Biochemist: The target is a Sel1 repeat family protein from Alphaproteobacteria: MGERIDTFVNDCQTKAEKGVAESQYDRGLLYSIGKGVPRDYVAAHKWFNLAAMCGMPEARDLRAELAGQMTKEDVAEAVRQARAWLATDLVCPVESGPSPELGLAHF

The starting binder is a nanobody, numbered sequentially along its chain: QVQLQESGGGLVQAGGSLRLSCAASGTTGSILEMGWYRQAPGKERELVASILRWGDTDYADSVKGRFTISRDNAKNTVYLQMNSLKPEDTAVYYCAVRLPRFSTPSGEPDYWGQGTQVTVSS

Modelled complex:
């Protein structure tokens, strides 16, 4: 049964939508391998992009590697989805250290 | 470069317990999966147990119910608690890790430790 992973996936989704960078990174990983969710490279690229901006810079390397497995059209869609997410005026609110300036969350 | 250091191996009587530890160093990123493999003389190396960063585990049938894998993500350390040990558990035990990567076949470890001997006597 996948009930334990389903609970984790739901928690991860909730935290990722609130800007928690580690949860955004984990959501990217889950989508990239199809664990607990159907594999979706567009979603994975989007969430790695957001994670890198919100304090997980290693997500940048995974995003680039993943893009090499995607069409240009799918990469463009993932970028549009990341921008749409940021247009909701969400920033990385849970990071209390040297967070990106609010302007760094813009594209 | 990831470096793996195993500890906790040794000689133990059948029915006894051991706890293996493996600390990973030298990584700048997250480790997707950590695990233990073993190789007895004349045998191929086999998976004993593995654990993903989110806690999902996988065990060889021969060790289910006797061995427990766990990990401490803050320390990049994986543990194997081995209870009810049997002489057939005698082997060199290897720590292994897999990094998040998309350009290589999935499932194979990226880095291996040097191994620690576990010997279970009658």
């Amino acid at each position: 049964m996948g009930e334990r992973i389903d609970t984790f996936v739901n928690d991860c989704q909730t935290k990722a939508e609130k800007g928690v960078a580690e949860s955004q990174y984990d959501r990217g990983l889950l989508y990239s391998i199809g664990k607990g969710v159907p594999r979706d490279y567009v979603a994975a690229h989007k969430w790695f992009n957001l994670a890198a901006m919100c304090g997980m810079p290693e997500a940048r390397d995974l995003r680039a590697e993943l893009a090499g497995q995607m069409t240009k059209e799918d990469v463009a869609e993932a970028v549009r989805q990341a921008r749409a997410w940021l247009a909701t005026d969400l920033v990385c609110p849970v990071e209390s250290g040297p967070s990106p300036e609010l302007g760094l969350a813009h594209f | 470069q990831v470096q793996l250091q195993e500890s906790g191996g040794g000689l133990v009587q059948a029915g006894g317990s051991l706890r293996l530890s493996c600390a990973a160093s030298g990584t700048t990123g997250s480790i997707l999966e950590m695990g233990w493999y073993r190789q007895a003389p004349g045998k191929e190396r086999e998976l004993v147990a593995s654990i993903l960063r989110w806690g999902d585990t996988d065990y060889a049938d021969s060790v289910k119910g006797r061995f427990t894998i766990s990990r401490d993500n803050a320390k990049n350390t994986v543990y194997l608690q081995m209870n009810s040990l049997k002489p057939e558990d005698t082997a060199v035990y290897y720590c292994a890790v897999r990094l998040p990567r998309f350009s290589t076949p999935s499932g194979e470890p990226d880095y291996w430790g040097q191994g620690t001997q576990v010997t279970v006597s009658s």

Structural biologist: Every structure and outcome here comes from computation, with nothing measured in an assay.

Biochemist: What do F102L and S103I do in the binder's CDR3?

Structural biologist: Phe102 lies against the target's Ser32, Phe48, Leu62, Glu65 and Leu66, and Ser103 hydrogen-bonds to Glu65. Predicted affinity is essentially unchanged, so the starting sequence remains the working design. Leucine misses Phe48, while isoleucine meets Glu65 and Gln69, and binder Thr28 gains a hydrogen bond to target Glu58. Gains and losses may cancel.

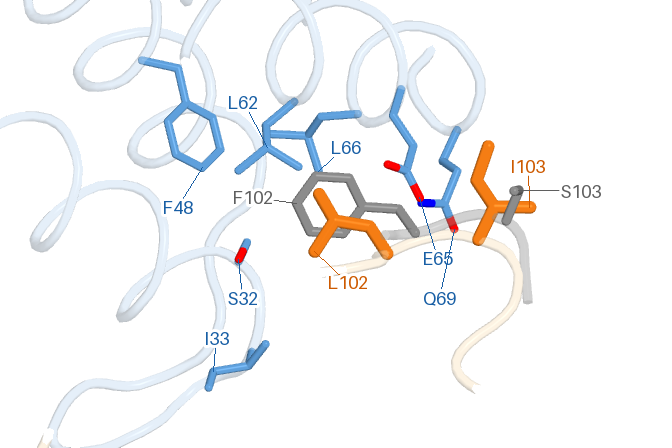
F102L and S103I near target Phe48, Leu62 and Glu65, with old side chains gray, new ones orange and target residues blue. Dashes in these pictures mark polar contacts in a single prediction; the discussion ignores those that don't recur across predictions.

Biochemist: And S30F, in CDR1?

Structural biologist: Ser30 rests on the target's Tyr25. The predicted effect is neutral, and serine stays. The ring also reaches target Glu22, Asp26 and Met56, but this partly acidic surface may offer it little reward.

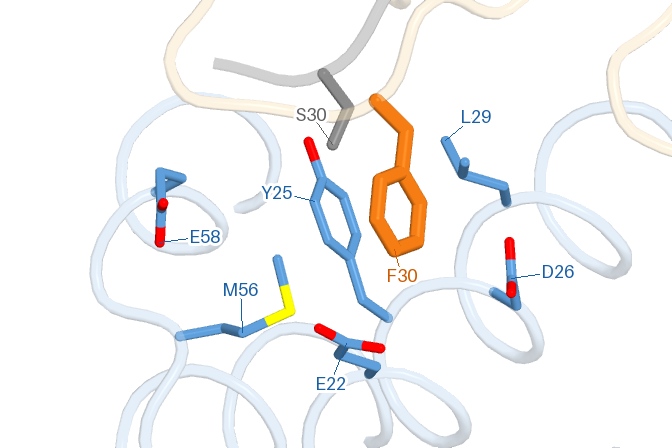
S30F beside target Glu22, Tyr25, Asp26 and Met56.

Biochemist: What about L52I with D56L, in CDR2?

Structural biologist: Leu52 grazes the target's Lys35, and Asp56 forms a salt bridge with it. Binding is predicted to hold level, and neither is adopted. Ile52 has no lasting contact and Leu56 only brushes the lysine, suggesting that the salt bridge is dispensable.

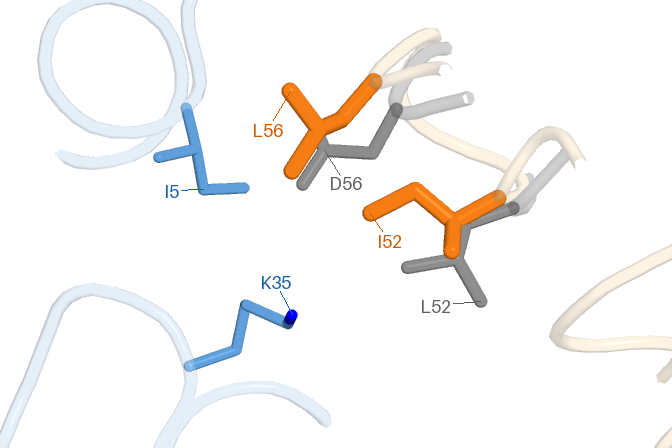
D56L and L52I near target Ile5 and Lys35.

Biochemist: Suppose L52S is paired with S103D?

Structural biologist: Leu52 skims target Lys35, and Ser103 has its hydrogen bond to target Glu65. This candidate is expected to enhance affinity and becomes the working design. Ser52 still skims Lys35, while Asp103 gives up that bond and just reaches Gln69. Elsewhere, binder Ser30 gains a hydrogen bond to target Tyr25, and binder Arg53 packs against target Leu29. The loops may settle better, though neither substitution can be credited alone.

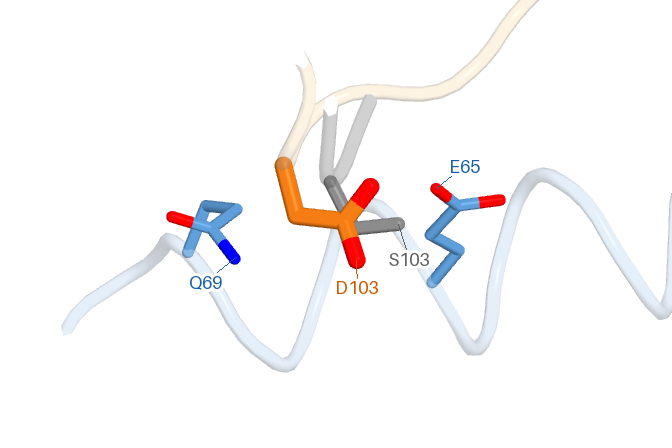
S103D near target Glu65 and Gln69.

Biochemist: How does G29S fare, in CDR1?

Structural biologist: Gly29 has no consistent contact with the target. Serine is predicted to strengthen binding, and it joins the working design. It makes no consistent contact either, so contacts don't explain the gain. Replacing a flexible glycine might steady the loop.

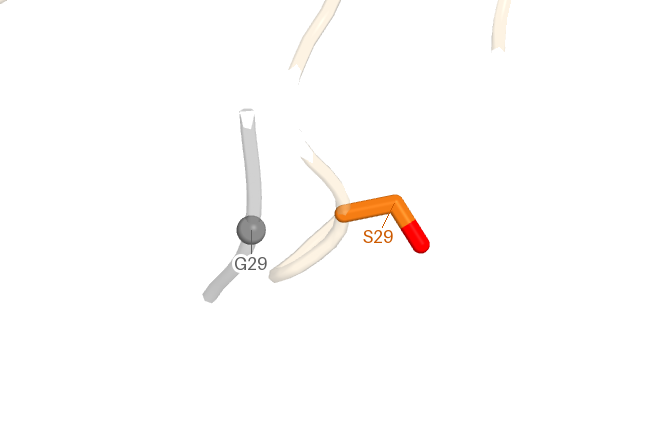
G29S, with no target residue close enough to be drawn.

Biochemist: What happens with D56E and F102E?

Structural biologist: Asp56 pairs with target Lys35, and Phe102 covers target Ser32, Leu62, Glu65 and Leu66. The predicted effect is strongly negative, so both are dropped. The binder can no longer be placed reliably. I suspect Glu102, which would put a charge against leucines and beside acidic Glu65, but the substitutions aren't separated.

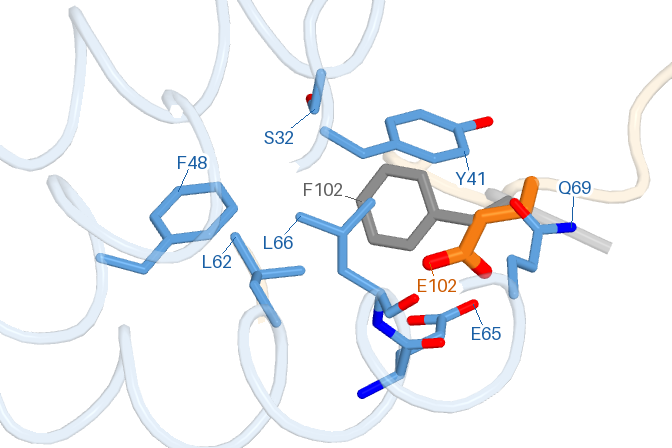
F102E among target Ser32, Leu62, Glu65 and Leu66.

Biochemist: And S52I with D103T?

Structural biologist: Ser52 and Asp103 only lightly touch the target's Lys35 and Gln69, respectively. The pair is expected to reduce affinity sharply and is set aside. Ile52 still grazes Lys35, and Thr103 packs on Gln69. Binder Arg53 gains target Tyr25, but binder Ser30 loses its packing there, and binder Leu32 leaves target Leu29. The cost may come indirectly, through a shift in CDR1.

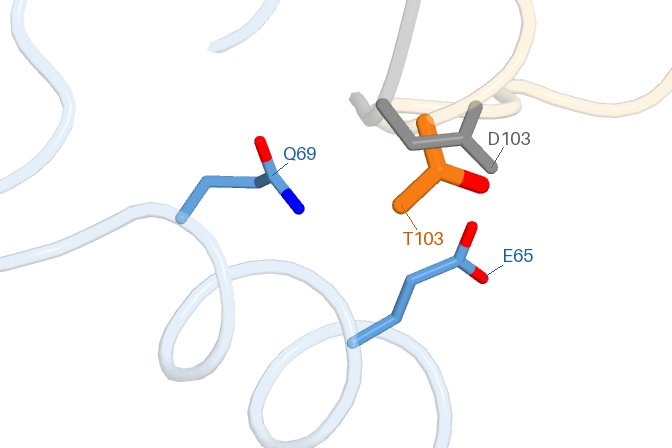
D103T near target Glu65 and Gln69.

Biochemist: What does P100S do in CDR3?

Structural biologist: Pro100 sits against the target's Leu29 and Leu62. Serine is predicted to weaken binding greatly, so proline stays. Ser100 scarcely meets those leucines or Glu65. Binder Ser30 also loses its packing on target Tyr25, and binder Trp54 its hydrogen bond to target Asp26. Proline probably supplies both a nonpolar surface and a loop shape that other contacts depend on.

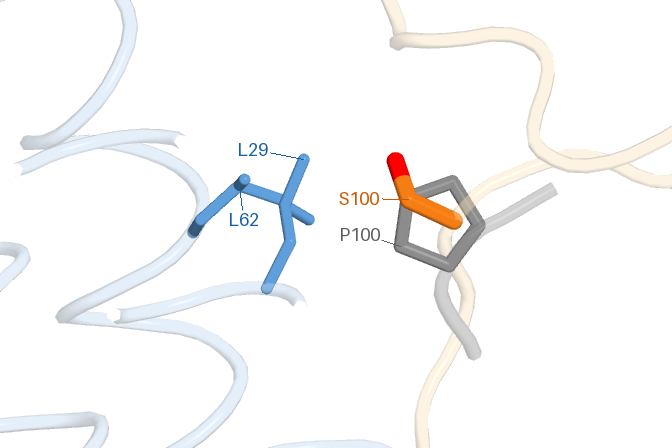
P100S beside target Leu29 and Leu62.

Biochemist: What about D56K?

Structural biologist: Asp56 lies against target Lys35 in a salt bridge. A large loss of affinity is expected, and the working design keeps aspartate. No dependable binding arrangement emerges. Since leucine was tolerated here in an earlier pair, repulsion between the lysines is a likelier cause than the missing bridge.

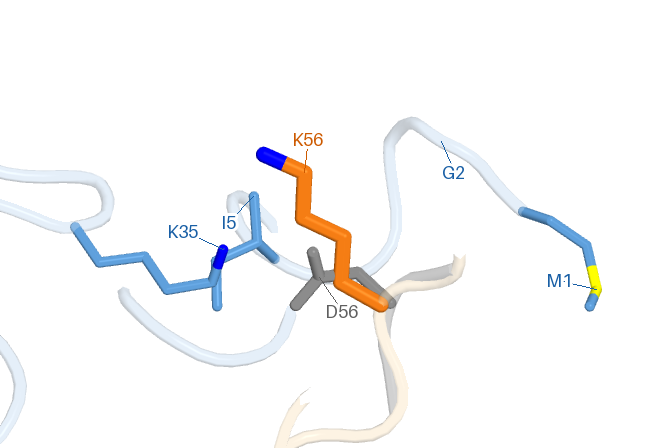
D56K, laid onto the earlier design's pose, near target Ile5 and Lys35.

Biochemist: And F102W?

Structural biologist: Phe102 occupies the patch formed by target Ser32, Leu62, Glu65 and Leu66. Predicted binding hardly moves, so phenylalanine remains. Tryptophan keeps those contacts, reaches Tyr41 and Phe48, and hydrogen-bonds to Ser32. The site seems to have room for a larger ring without rewarding it.

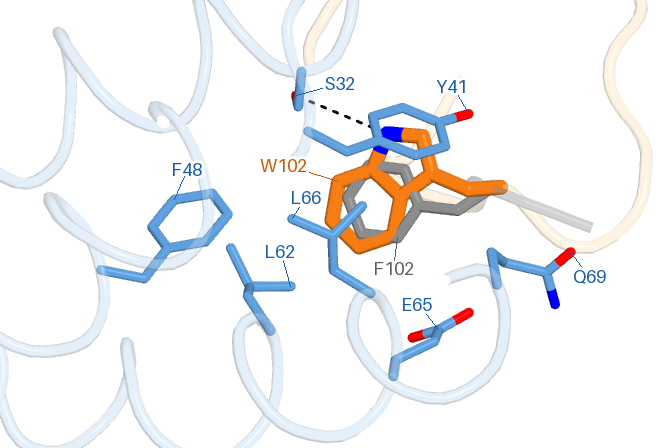
F102W among target Ser32, Tyr41, Phe48, Leu62 and Leu66.

Biochemist: Does T57S matter, in CDR2?

Structural biologist: Thr57 makes no regular contact with the target. The predicted effect is negligible, and threonine is retained. Serine makes none either, so the lost methyl group probably has little role at the interface.

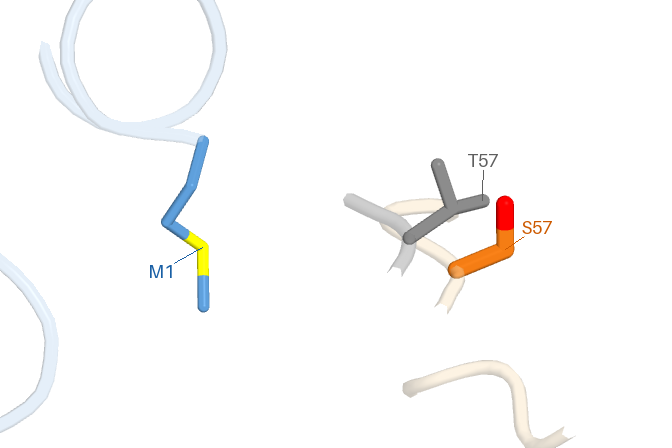
T57S with target Met1.

Biochemist: How about W54M together with F102Y?

Structural biologist: Trp54, in CDR2, packs against target Phe8, Leu29, Leu30, Ile33 and Lys35, and hydrogen-bonds to Asp26. Phe102 covers the patch around target Leu62 and Leu66. This candidate is predicted to weaken binding severely and is discarded. Its position on the target becomes uncertain. Methionine lacks tryptophan's broad face and ring NH, making it the likelier cause, although it isn't tested alone.

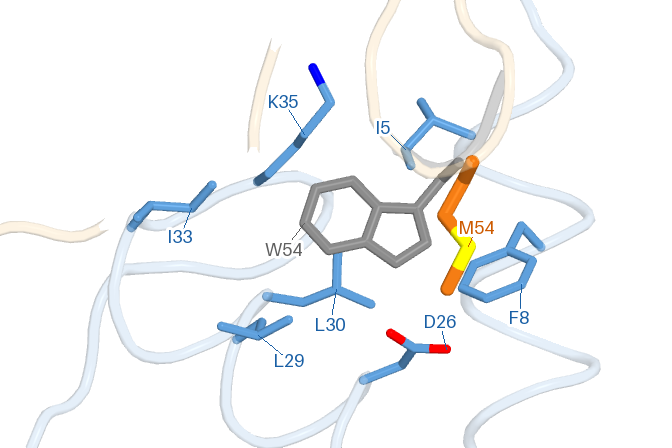
W54M, laid onto the earlier design's pose, among target Phe8, Asp26, Leu29, Leu30 and Ile33.

Biochemist: What do R98Y and R101H do in CDR3?

Structural biologist: Arg98 just brushes target Ile33, and Arg101 target Glu65. Together they are expected to reduce affinity substantially, so both arginines stay. Tyr98 has no stable contact, and His101 still brushes Glu65. Such small differences don't explain the drop; altered loop shape or lost positive charge near an acidic surface might.

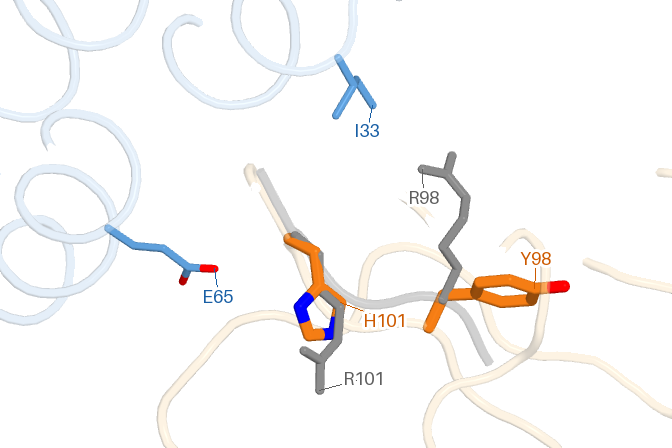
R101H and R98Y near target Ile33 and Glu65.

Biochemist: And T57D with P100F?

Structural biologist: Thr57 stays clear of the target, while Pro100 meets its Leu29 and Leu62. The predicted effect is negative, and the working design stands. Asp57 forms a salt bridge with target Arg4, and Phe100 adds Ile33 to the leucines, but binder Leu32 loses target Leu29. The larger ring may displace that neighbour, or the loop may miss proline's rigidity.

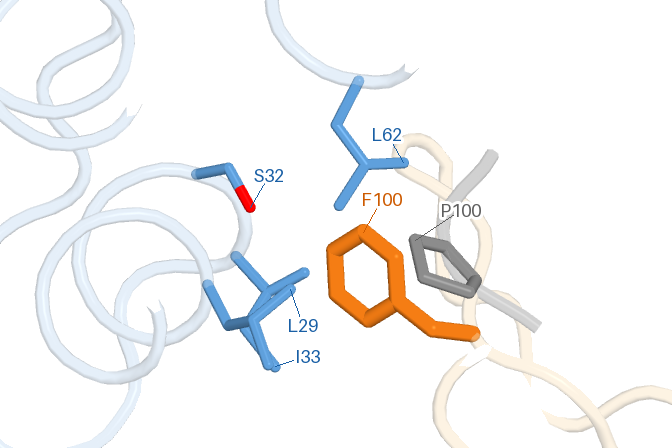
P100F beside target Leu29, Ile33 and Leu62.

Biochemist: What about S30R with F102Y?

Structural biologist: Ser30 packs on and hydrogen-bonds to target Tyr25, and Phe102 contacts target Ser32, Leu62, Glu65 and Leu66. The combination is predicted to strengthen binding and becomes the working design. Arg30 reaches target Leu62 and forms a salt bridge with Glu65. Tyr102 trades Leu62 for Tyr41 and hydrogen-bonds to Ser32. Binder Ser29 now bonds to target Tyr25 through its backbone, while Pro100 loses target Leu29. The new polar pairings plausibly help, though their shares are unknown. Tyrosine's presence here also points toward W54M as the earlier problem.

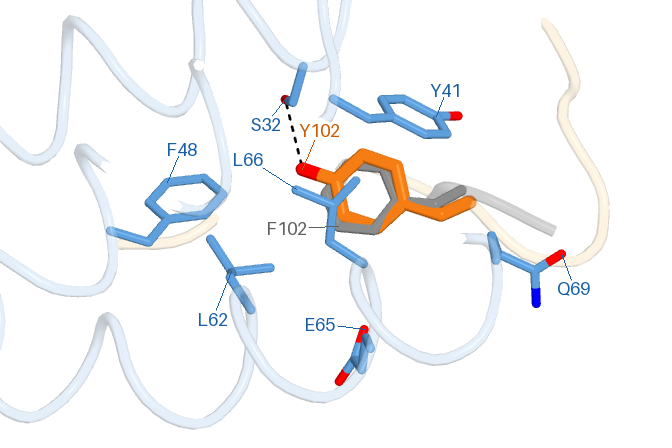
F102Y among target Ser32, Tyr41, Glu65 and Leu66.

Biochemist: And S52D with R101N?

Structural biologist: Ser52 grazes target Lys35, and Arg101 now has no persistent contact. Affinity is expected to stay about the same, so neither is kept. Asp52 forms a salt bridge with Lys35, and Asn101 remains out of contact. An exposed bridge may add little when binder Asp56 already serves that lysine.

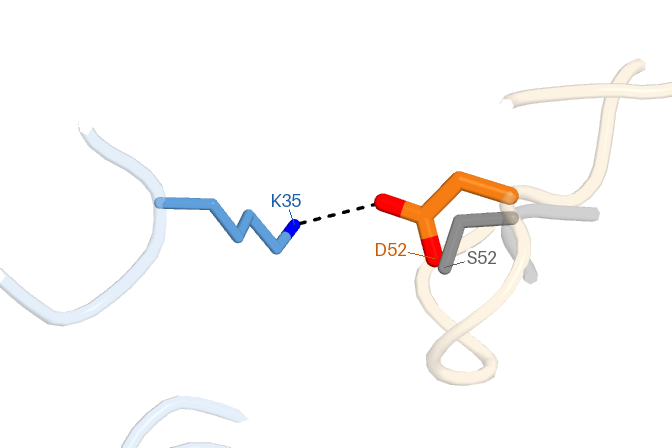
S52D beside target Lys35.

Biochemist: Which design comes out best overall?

Structural biologist: The one carrying G29S, S30R, L52S, F102Y and S103D. It has a confidently modelled interface and is predicted to bind far more strongly than the start: QVQLQESGGGLVQAGGSLRLSCAASGTTSRILEMGWYRQAPGKERELVASISRWGDTDYADSVKGRFTISRDNAKNTVYLQMNSLKPEDTAVYYCAVRLPRYDTPSGEPDYWGQGTQVTVSS

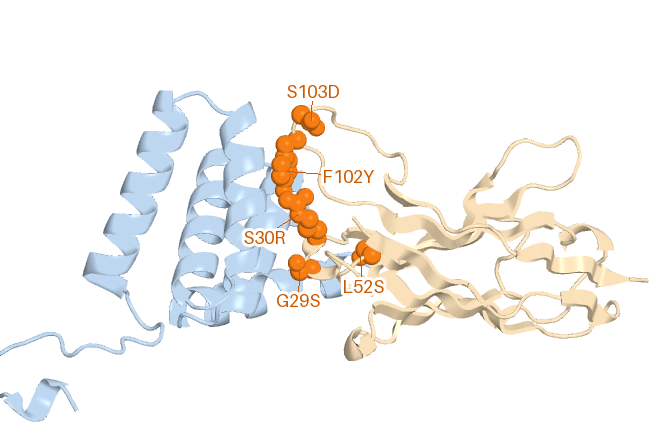
The whole final complex, with the target pale blue, the binder pale orange and side chains that differ from the start as orange spheres.

Biochemist: So what does this target want from a binder?

Structural biologist: The predictions favor nonpolar packing on its helices, edged with matching polar groups. Binder Trp54 covers the patch around target Ile5, Phe8, Leu29, Leu30 and Ile33 and hydrogen-bonds to Asp26, which also forms a salt bridge with binder Arg53. Binder Leu32 adds packing on target Leu29 and Ile33. Position 100 favors proline, against target Leu62. Position 102 suits a large, uncharged side chain, with tyrosine reaching target Ser32 and Tyr41 in the best design, alongside binder Arg30 paired with target Glu65.

At the margins, the predictions favor serine over glycine at binder position 29, and Ser52 together with Asp103. They argue against a positive charge at 56, facing target Lys35, and against replacing Pro100. From paired substitutions only, they also caution against losing Trp54, putting an acid at 102, or replacing Arg98 and Arg101 together. Extra contacts alone often bring no predicted gain.